Study questions: mutations in a nanobody against an ankyrin repeat protein

The target is an ankyrin repeat domain-containing protein from Actinomycetes. Ankyrin repeats are short helical motifs that stack side by side and often serve as surfaces for binding other proteins. The binder is a nanobody, a single antibody domain that usually meets its target through three loops, CDR1, CDR2 and CDR3. Structures and outcomes alike are computed by a model, not measured, and whether any of these designs really binds is unknown.

Target sequence: MDDQGLDELRALAASGNRDAIDQLVELAGERGDTAELRRLADAGSRDAVDQLVELAGERGDTAELRRLADAGSRDAAEMLDEQGEAGQL

Starting design: QVQLVESGGGVVQPGRSLRLSCAASGSTFGISDMGWYRQAPGKQRELVASITILAGTTNYADSVKGRFTISRDNSKNTMYLQMNSLKPEDTAVYYCYAIKRDLDSDDPDDAEEYWGQGTQVTVSS

Residue numbers simply count along each chain, so the nanobody's do not follow an antibody numbering scheme.

In the starting design, CDR2 lies over target helices. Binder L54 sits among D42, R67, L68 and A71 of the target, and its backbone hydrogen-bonds to D42. Its neighbor T52 also hydrogen-bonds to D42, I53 rests on A71, and A55 sits against R38 and R39 while its backbone bonds to D42. From CDR1, F29 covers G72 in a target loop. From CDR3, L103 touches V49, A71 and G72, and D104 forms a salt bridge with R74.

Each mutant below is compared with the incumbent, the best design so far. Try to answer each question before reading its result.

Mutant 1. Would L to V at position 54, in CDR2, strengthen how the binder grips the target?

Result: No, the grip is predicted to weaken, and the starting design remains the incumbent. L54 fills a greasy spot beside L68 and A71 while its backbone bonds to D42. The model gives V54 no reliable placement, so its contacts can't be compared. Valine is nonpolar too but smaller, and it may simply fill the spot less well.

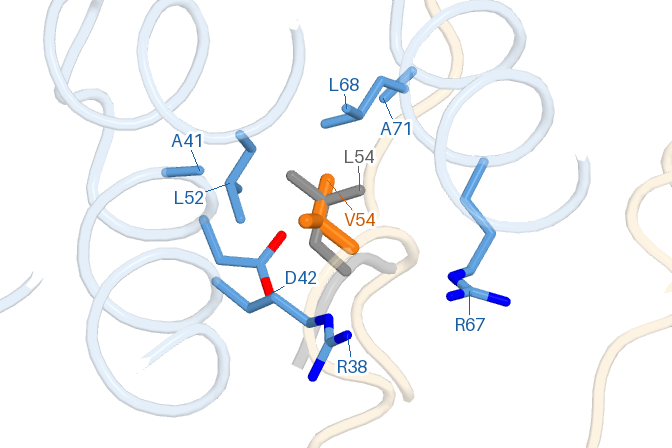
Close-up of L to V at position 54, with the old side chain in gray, the new one in orange and target residues including D42, L68 and A71 in blue. Throughout, dashed lines are the polar contacts of just the one model drawn; the text goes by what most predictions agree on, which may be fewer bonds.

Mutant 2. Give me a call on a double mutation, G to L at position 30 in CDR1 and T to R at position 52 in CDR2: keep, cut, or indifferent?

Result: Keep; binding is predicted to improve by a wide margin, and both mutations carry forward in the new incumbent. G30 has only slight contact with D70, A71 and G72, whereas L30 rests on target R46. T52 gives up its hydrogen bond to D42, but R52 still lies against that acid, where its positive charge plausibly suits the site. The whole binder also shifts: S32 now hydrogen-bonds to the backbone of D42, R101 reaches A43, and L103 leaves G72. The gain belongs to the pair, since nothing here separates the two mutations.

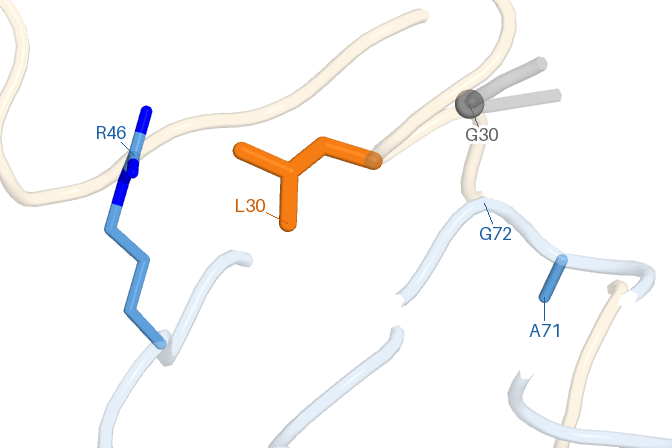
Close-up of G to L at position 30, with target residues R46, A71 and G72.

Mutant 3. Is the pair R to H at position 52 and L to E at position 103 harmful or helpful?

Result: Harmful, apparently, with a large predicted loss, so the incumbent stands. In the incumbent, R52 lies on target D42. L103, in CDR3, nestles among R18, I21, G44 and S45, and its backbone hydrogen-bonds to R18 and G44. Neither new residue gets a trustworthy placement. Glutamate puts a charge where a nonpolar side chain sat, which is one possible reason, but this mutant can't divide the blame.

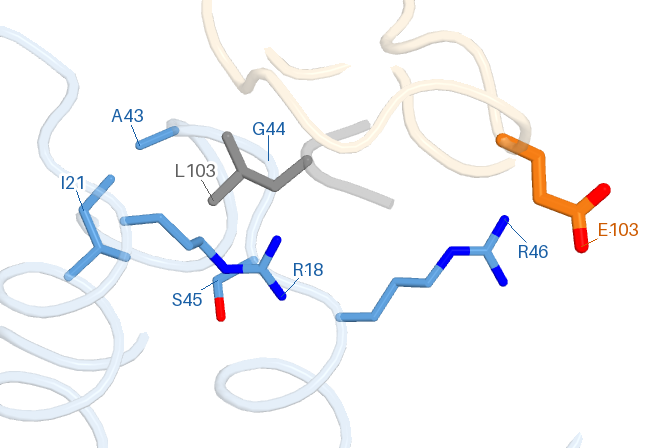
Close-up of L to E at position 103, the variant laid onto the earlier design's pose, with target residues including R18, I21, G44 and S45.

Mutant 4. Would swapping the incumbent for the mutant with only R to H at position 52 improve our hit against the target?

Result: No, a large setback is predicted, and R52 stays. This mutation alone is enough for a heavy loss, though that doesn't clear L103E in the previous question. R52 sits against the acidic D42, while H52 has no dependable modelled position. Histidine is shorter than arginine and much less often charged, so it probably complements D42 less well.

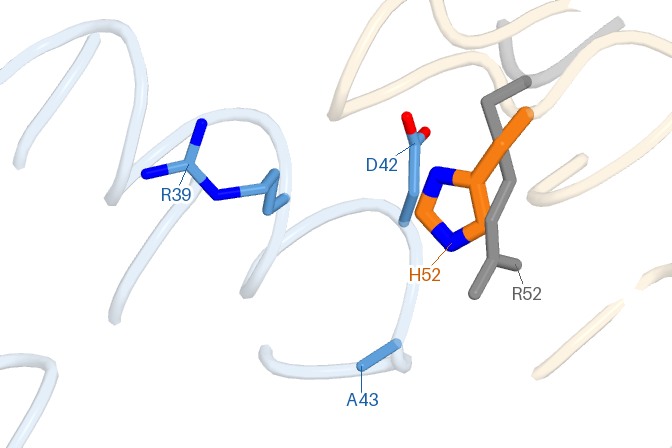
Close-up of R to H at position 52, the variant laid onto the earlier design's pose, with target residues R39, D42 and A43.

Mutant 5. Would D to G at position 102, in CDR3, strengthen how the binder grips the target?

Result: No, the grip is predicted to weaken greatly, and the incumbent is unchanged. D102 forms a salt bridge with target R46. Glycine has no side chain to offer in its place, and the model can't settle where G102 lies. Losing the negative charge opposite R46 is the likeliest reason.

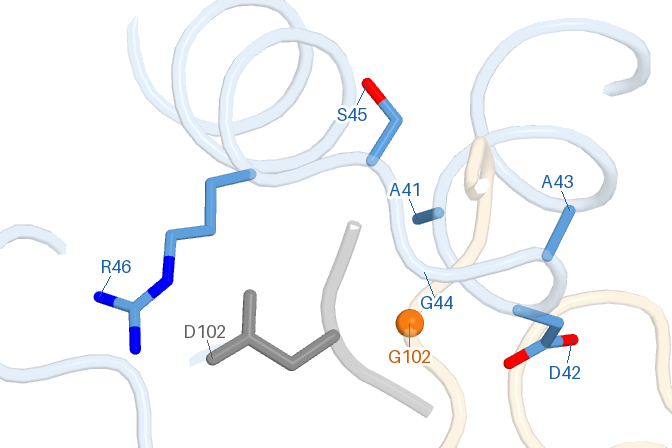
Close-up of D to G at position 102, the variant laid onto the earlier design's pose, with target residues including D42, G44 and R46.

Mutant 6. Give me a call on L to I at position 30 together with D to S at position 104: keep, cut, or indifferent?

Result: Cut; binding is predicted to worsen greatly, so L30 and D104 remain. L30 rests on target R46. D104, in CDR3, forms a salt bridge with R18 and also touches R46. Both replacements lack a confident position. Serine carries no charge to pair with R18, which may explain much of the loss, but the mutations came together and the share owed to I30 is unknown.

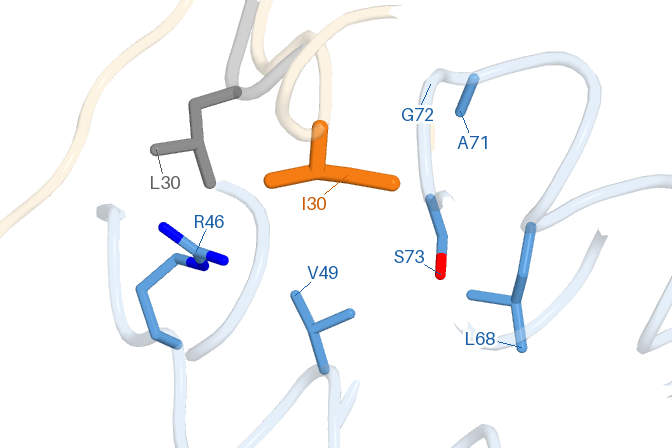
Close-up of L to I at position 30, with target residues including R46, A71 and G72.

Mutant 7. Is L to N at position 103 harmful or helpful?

Result: Harmful, apparently, and by a large predicted margin; the incumbent keeps L103. N103 holds on to the backbone hydrogen bonds with R18 and G44 and still touches R18, I21 and G44, but it loses S45. Nearby, R52 gains a hydrogen bond to the backbone of D42, while D104 leaves R46 and comes close to D22, a target residue of like charge. With the backbone bonds intact, the swap of a nonpolar side chain for a polar one is the probable cause.

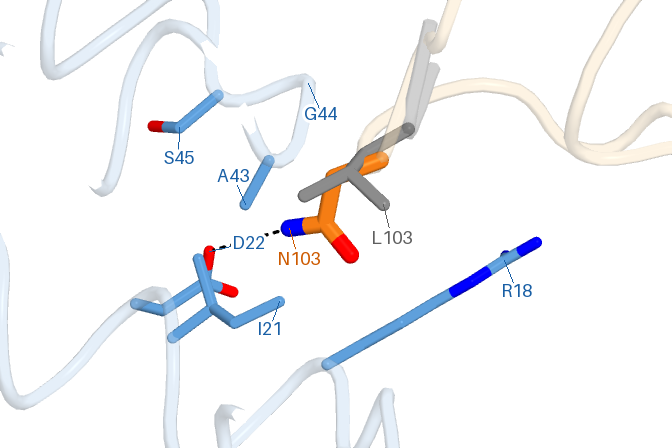
Close-up of L to N at position 103, with target residues including R18, I21, D22, G44 and S45.

Mutant 8. Would swapping the incumbent for the I to H mutant at position 31, in CDR1, improve our hit against the target?

Result: No, a large setback is predicted, and I31 stays. I31 has only a glancing contact with target D42. H31 looks busier: it hydrogen-bonds to the backbone of D70 and sits against A71 and G72. But the binder shifts, and its neighbors pay, as F29 loses G72, L30 loses R46 and S32 loses its bond to the backbone of D42. The new contacts probably don't make up for those losses.

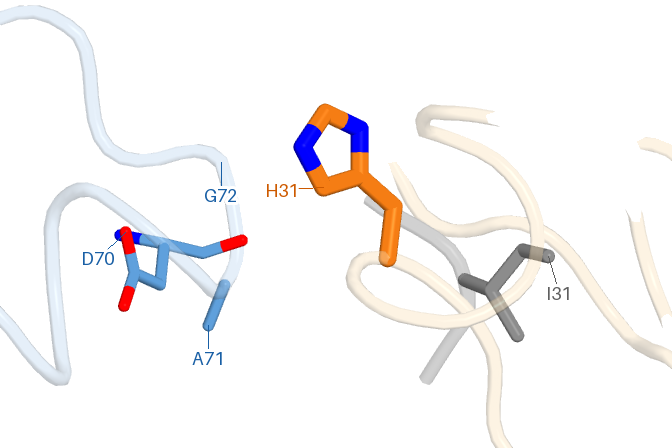
Close-up of I to H at position 31, the old binder laid onto the new pose, with target residues D70, A71 and G72.

Mutant 9. Would I to S at position 53, in CDR2, strengthen how the binder grips the target?

Result: No, the grip is predicted to weaken greatly, and I53 is retained. The contacts don't explain the size of this drop. I53 only grazes target D42, and S53 only grazes D42 and A71. The mutation trades a nonpolar side chain for a small polar one, but nothing at the interface shows why that should cost so much.

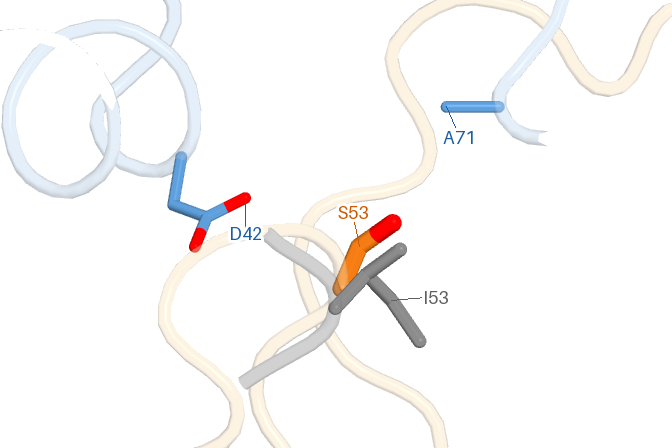
Close-up of I to S at position 53, with target residues D42 and A71.

Mutant 10. Give me a call on F to R at position 29 with L to F at position 54: keep, cut, or indifferent?

Result: Cut; binding is predicted to worsen, and neither mutation is adopted. F29 lies over G72 and S73 in a target loop; R29 instead hydrogen-bonds to the backbone of G72. F54 keeps its backbone bond to D42 and touches more of the target than L54 did, adding A41, V49 and A71, while A55 loses R39. The loss of an aromatic, nonpolar side chain at 29 may outweigh the extra contact at 54, though the pair can't be split.

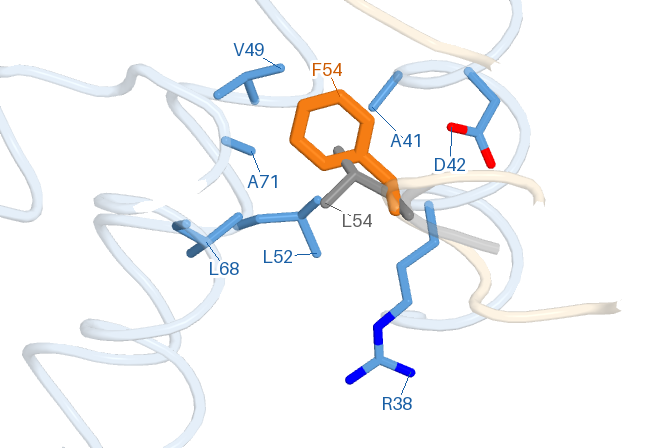
Close-up of L to F at position 54, with target residues including R38, D42, V49, L68 and A71.

Mutant 11. Is D to L at position 102 harmful or helpful?

Result: Harmful, apparently, with a large predicted loss, so D102 stays. The incumbent's D102 forms a salt bridge with target R46, and L102 has no settled position in the model. Leucine is far bulkier than the glycine tried here before, yet both fail heavily. What they share is the missing negative charge, which points to charge more than size.

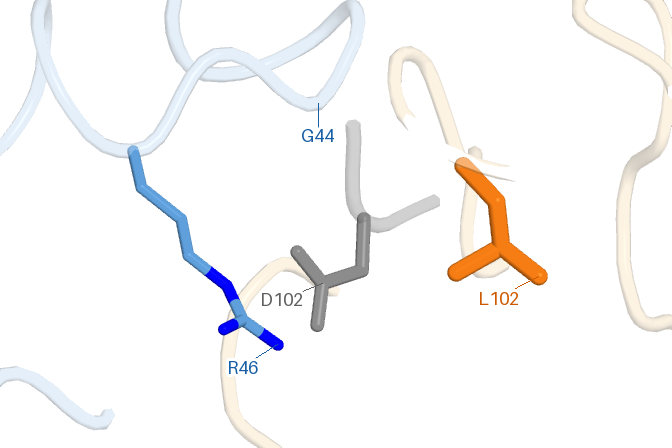
Close-up of D to L at position 102, with target residues G44 and R46.

Mutant 12. Would swapping the incumbent for the mutant carrying L to D at position 54 and D to Y at position 104 improve our hit against the target?

Result: No, a large setback is predicted, and the incumbent holds. L54 touches R38, D42 and L68, and D104 forms a salt bridge with R18. Neither D54 nor Y104 can be placed with confidence. The pair puts an acid near acidic D42 and removes the one facing R18, so both mutations plausibly hurt, in proportions that can't be told.

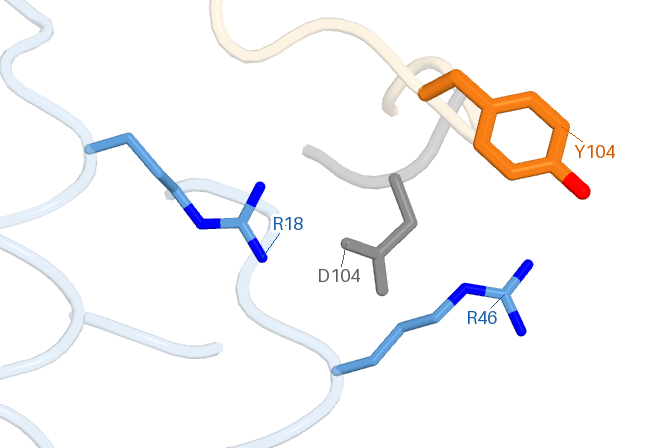
Close-up of D to Y at position 104, the variant laid onto the earlier design's pose, with target residues R18 and R46.

Mutant 13. Would S to Y at position 32, in CDR1, strengthen how the binder grips the target?

Result: No, the grip is predicted to weaken greatly, and S32 remains. The small S32 lies on target D42 and hydrogen-bonds to its backbone. Y32 gets no clear placement. Tyrosine also has a hydroxyl group, but it is much larger, so crowding is a reasonable suspicion.

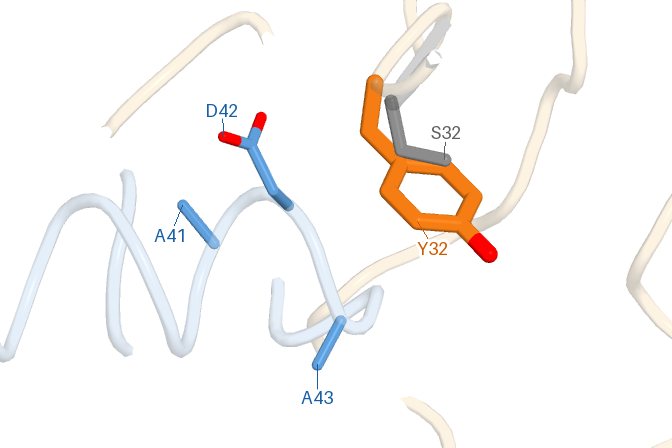
Close-up of S to Y at position 32, the variant laid onto the earlier design's pose, with target residues A41, D42 and A43.

Mutant 14. Give me a call on L to D at position 54 with L to P at position 103: keep, cut, or indifferent?

Result: Cut; binding is predicted to worsen greatly, and both leucines stay. L54 sits by D42 and L68, while L103 sits among R18, I21, G44 and S45 with backbone bonds to R18 and G44. The modelled positions of D54 and P103 are too uncertain to read. Proline's backbone has less capacity for hydrogen bonding, a possible handicap at 103. D54 has now failed in two pairs, but never alone.

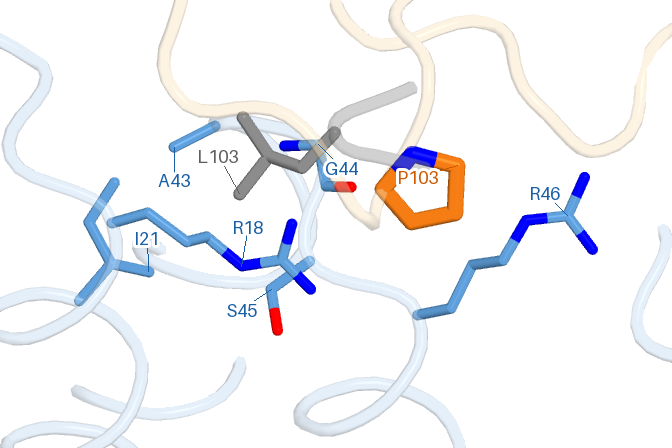
Close-up of L to P at position 103, the variant laid onto the earlier design's pose, with target residues including R18, I21, G44 and S45.

Mutant 15. Is S to N at position 32 harmful or helpful?

Result: Harmful, apparently, though the predicted loss is smaller than with tyrosine here; S32 stays. N32 keeps the contact with D42 and the hydrogen bond to its backbone, and adds one to the backbone of A41. By contacts alone it should do at least as well, so they don't explain the result. Asparagine is larger than serine, and the site may favor the smaller residue.

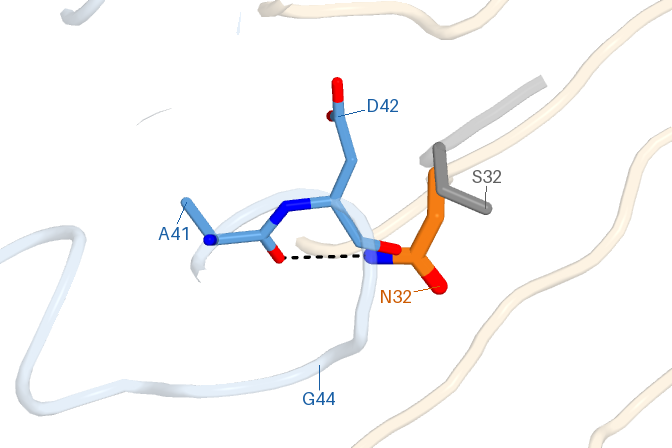
Close-up of S to N at position 32, with target residues A41, D42 and G44.

Mutant 16. Would swapping the incumbent for the T to I mutant at position 28, in CDR1, improve our hit against the target?

Result: Yes, an improvement is predicted, and I28 joins L30 and R52 in the new incumbent. T28 has only marginal contact with target A71, while I28 rests firmly against it. Isoleucine is the more nonpolar of the two, which probably suits the alanine surface.

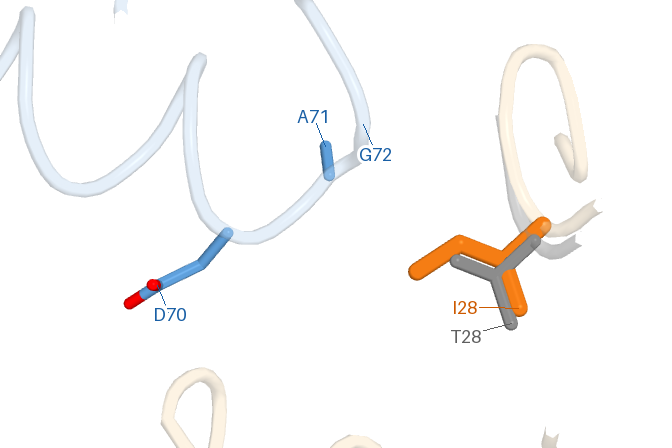
Close-up of T to I at position 28, with target residues D70, A71 and G72.

Mutant 17. Would R to V at position 101, in CDR3, strengthen how the binder grips the target?

Result: No, the grip is predicted to weaken greatly, so R101 is kept. V101 still touches A43 and adds G44, so its own contacts don't account for the drop. Elsewhere, S32 loses its hydrogen bond to the backbone of D42, which is likely part of the cost.

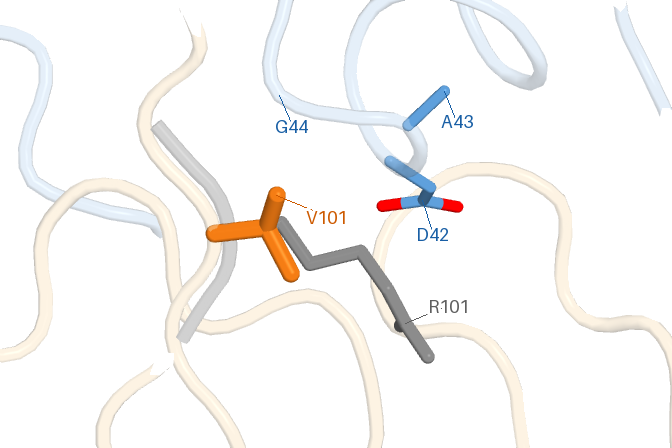
Close-up of R to V at position 101, with target residues D42, A43 and G44.

Mutant 18. Give me a call on I to T at position 28 with S to H at position 32: keep, cut, or indifferent?

Result: Cut; binding is predicted to worsen greatly, and the incumbent survives. I28 rests on A71, and S32 hydrogen-bonds to the backbone of D42. Neither T28 nor H32 is placed with confidence. T28 merely restores the residue that I28 replaced for a more modest gain, so H32, bulkier than serine, probably carries much of this larger loss.

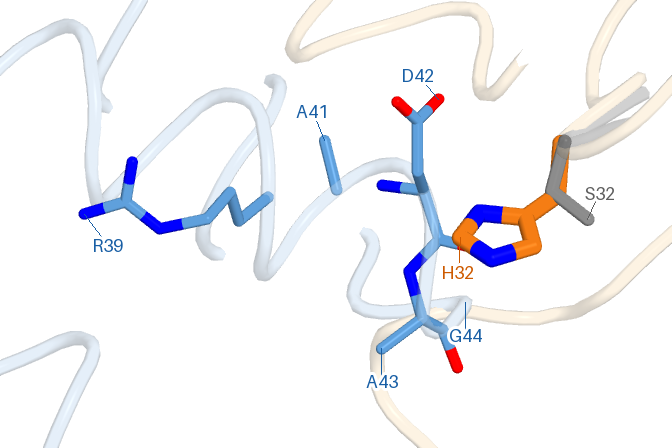
Close-up of S to H at position 32, the variant laid onto the earlier design's pose, with target residues including A41, D42 and A43.

The best design overall is therefore the starting nanobody with three mutations: T to I at position 28, G to L at position 30 and T to R at position 52. It is predicted to bind far better than the start, and the model is moderately confident in its interface.

Final design: QVQLVESGGGVVQPGRSLRLSCAASGSIFLISDMGWYRQAPGKQRELVASIRILAGTTNYADSVKGRFTISRDNSKNTMYLQMNSLKPEDTAVYYCYAIKRDLDSDDPDDAEEYWGQGTQVTVSS

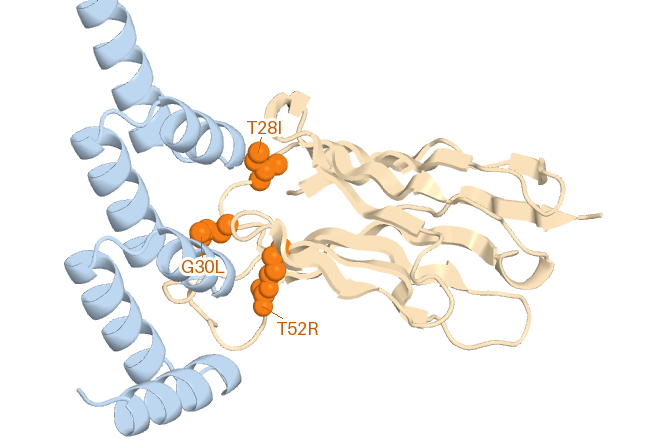
The whole final complex, with the target in pale blue, the binder in pale orange and the side chains that differ from the start as orange spheres.

What this target wants from a binder

The predictions favor a binder that centers on target D42 and matches the arginines around it. Near D42, they favor arginine at position 52, where histidine alone is costly, and a small serine at 32, where asparagine and tyrosine each lose ground and histidine fails in a pair. The backbones of L54 and A55 also bond to D42. Leucine looks best at 54: valine does worse in the starting design, while phenylalanine and aspartate fail only in pairs, so their own effects are less certain.

CDR3 needs acids facing arginines. D102 pairs with R46, and losing its charge is costly whether the replacement is small or large. D104 pairs with R18, and its uncharged replacements fail too, though only beside other mutations. Between them, L103 should stay nonpolar: asparagine fails there even with its backbone bonds intact, and glutamate and proline fail in pairs. R101 also deserves keeping, though its contacts only partly say why.

Along CDR1, nonpolar side chains suit the surface around A71 and G72. Isoleucine at 28 helps by itself; leucine at 30 arrived with R52, so its share is unknown; and phenylalanine at 29 looks worth keeping, on evidence from one double mutant. I31 and I53 touch little, yet the polar replacements tried there are predicted to cost a great deal.

Above all, the predictions advise against removing an acid that faces an arginine, placing bulk at 32, or counting contacts as proof of a better grip. H31, N32 and V101 all gain contacts of their own, and all three are predicted to bind worse.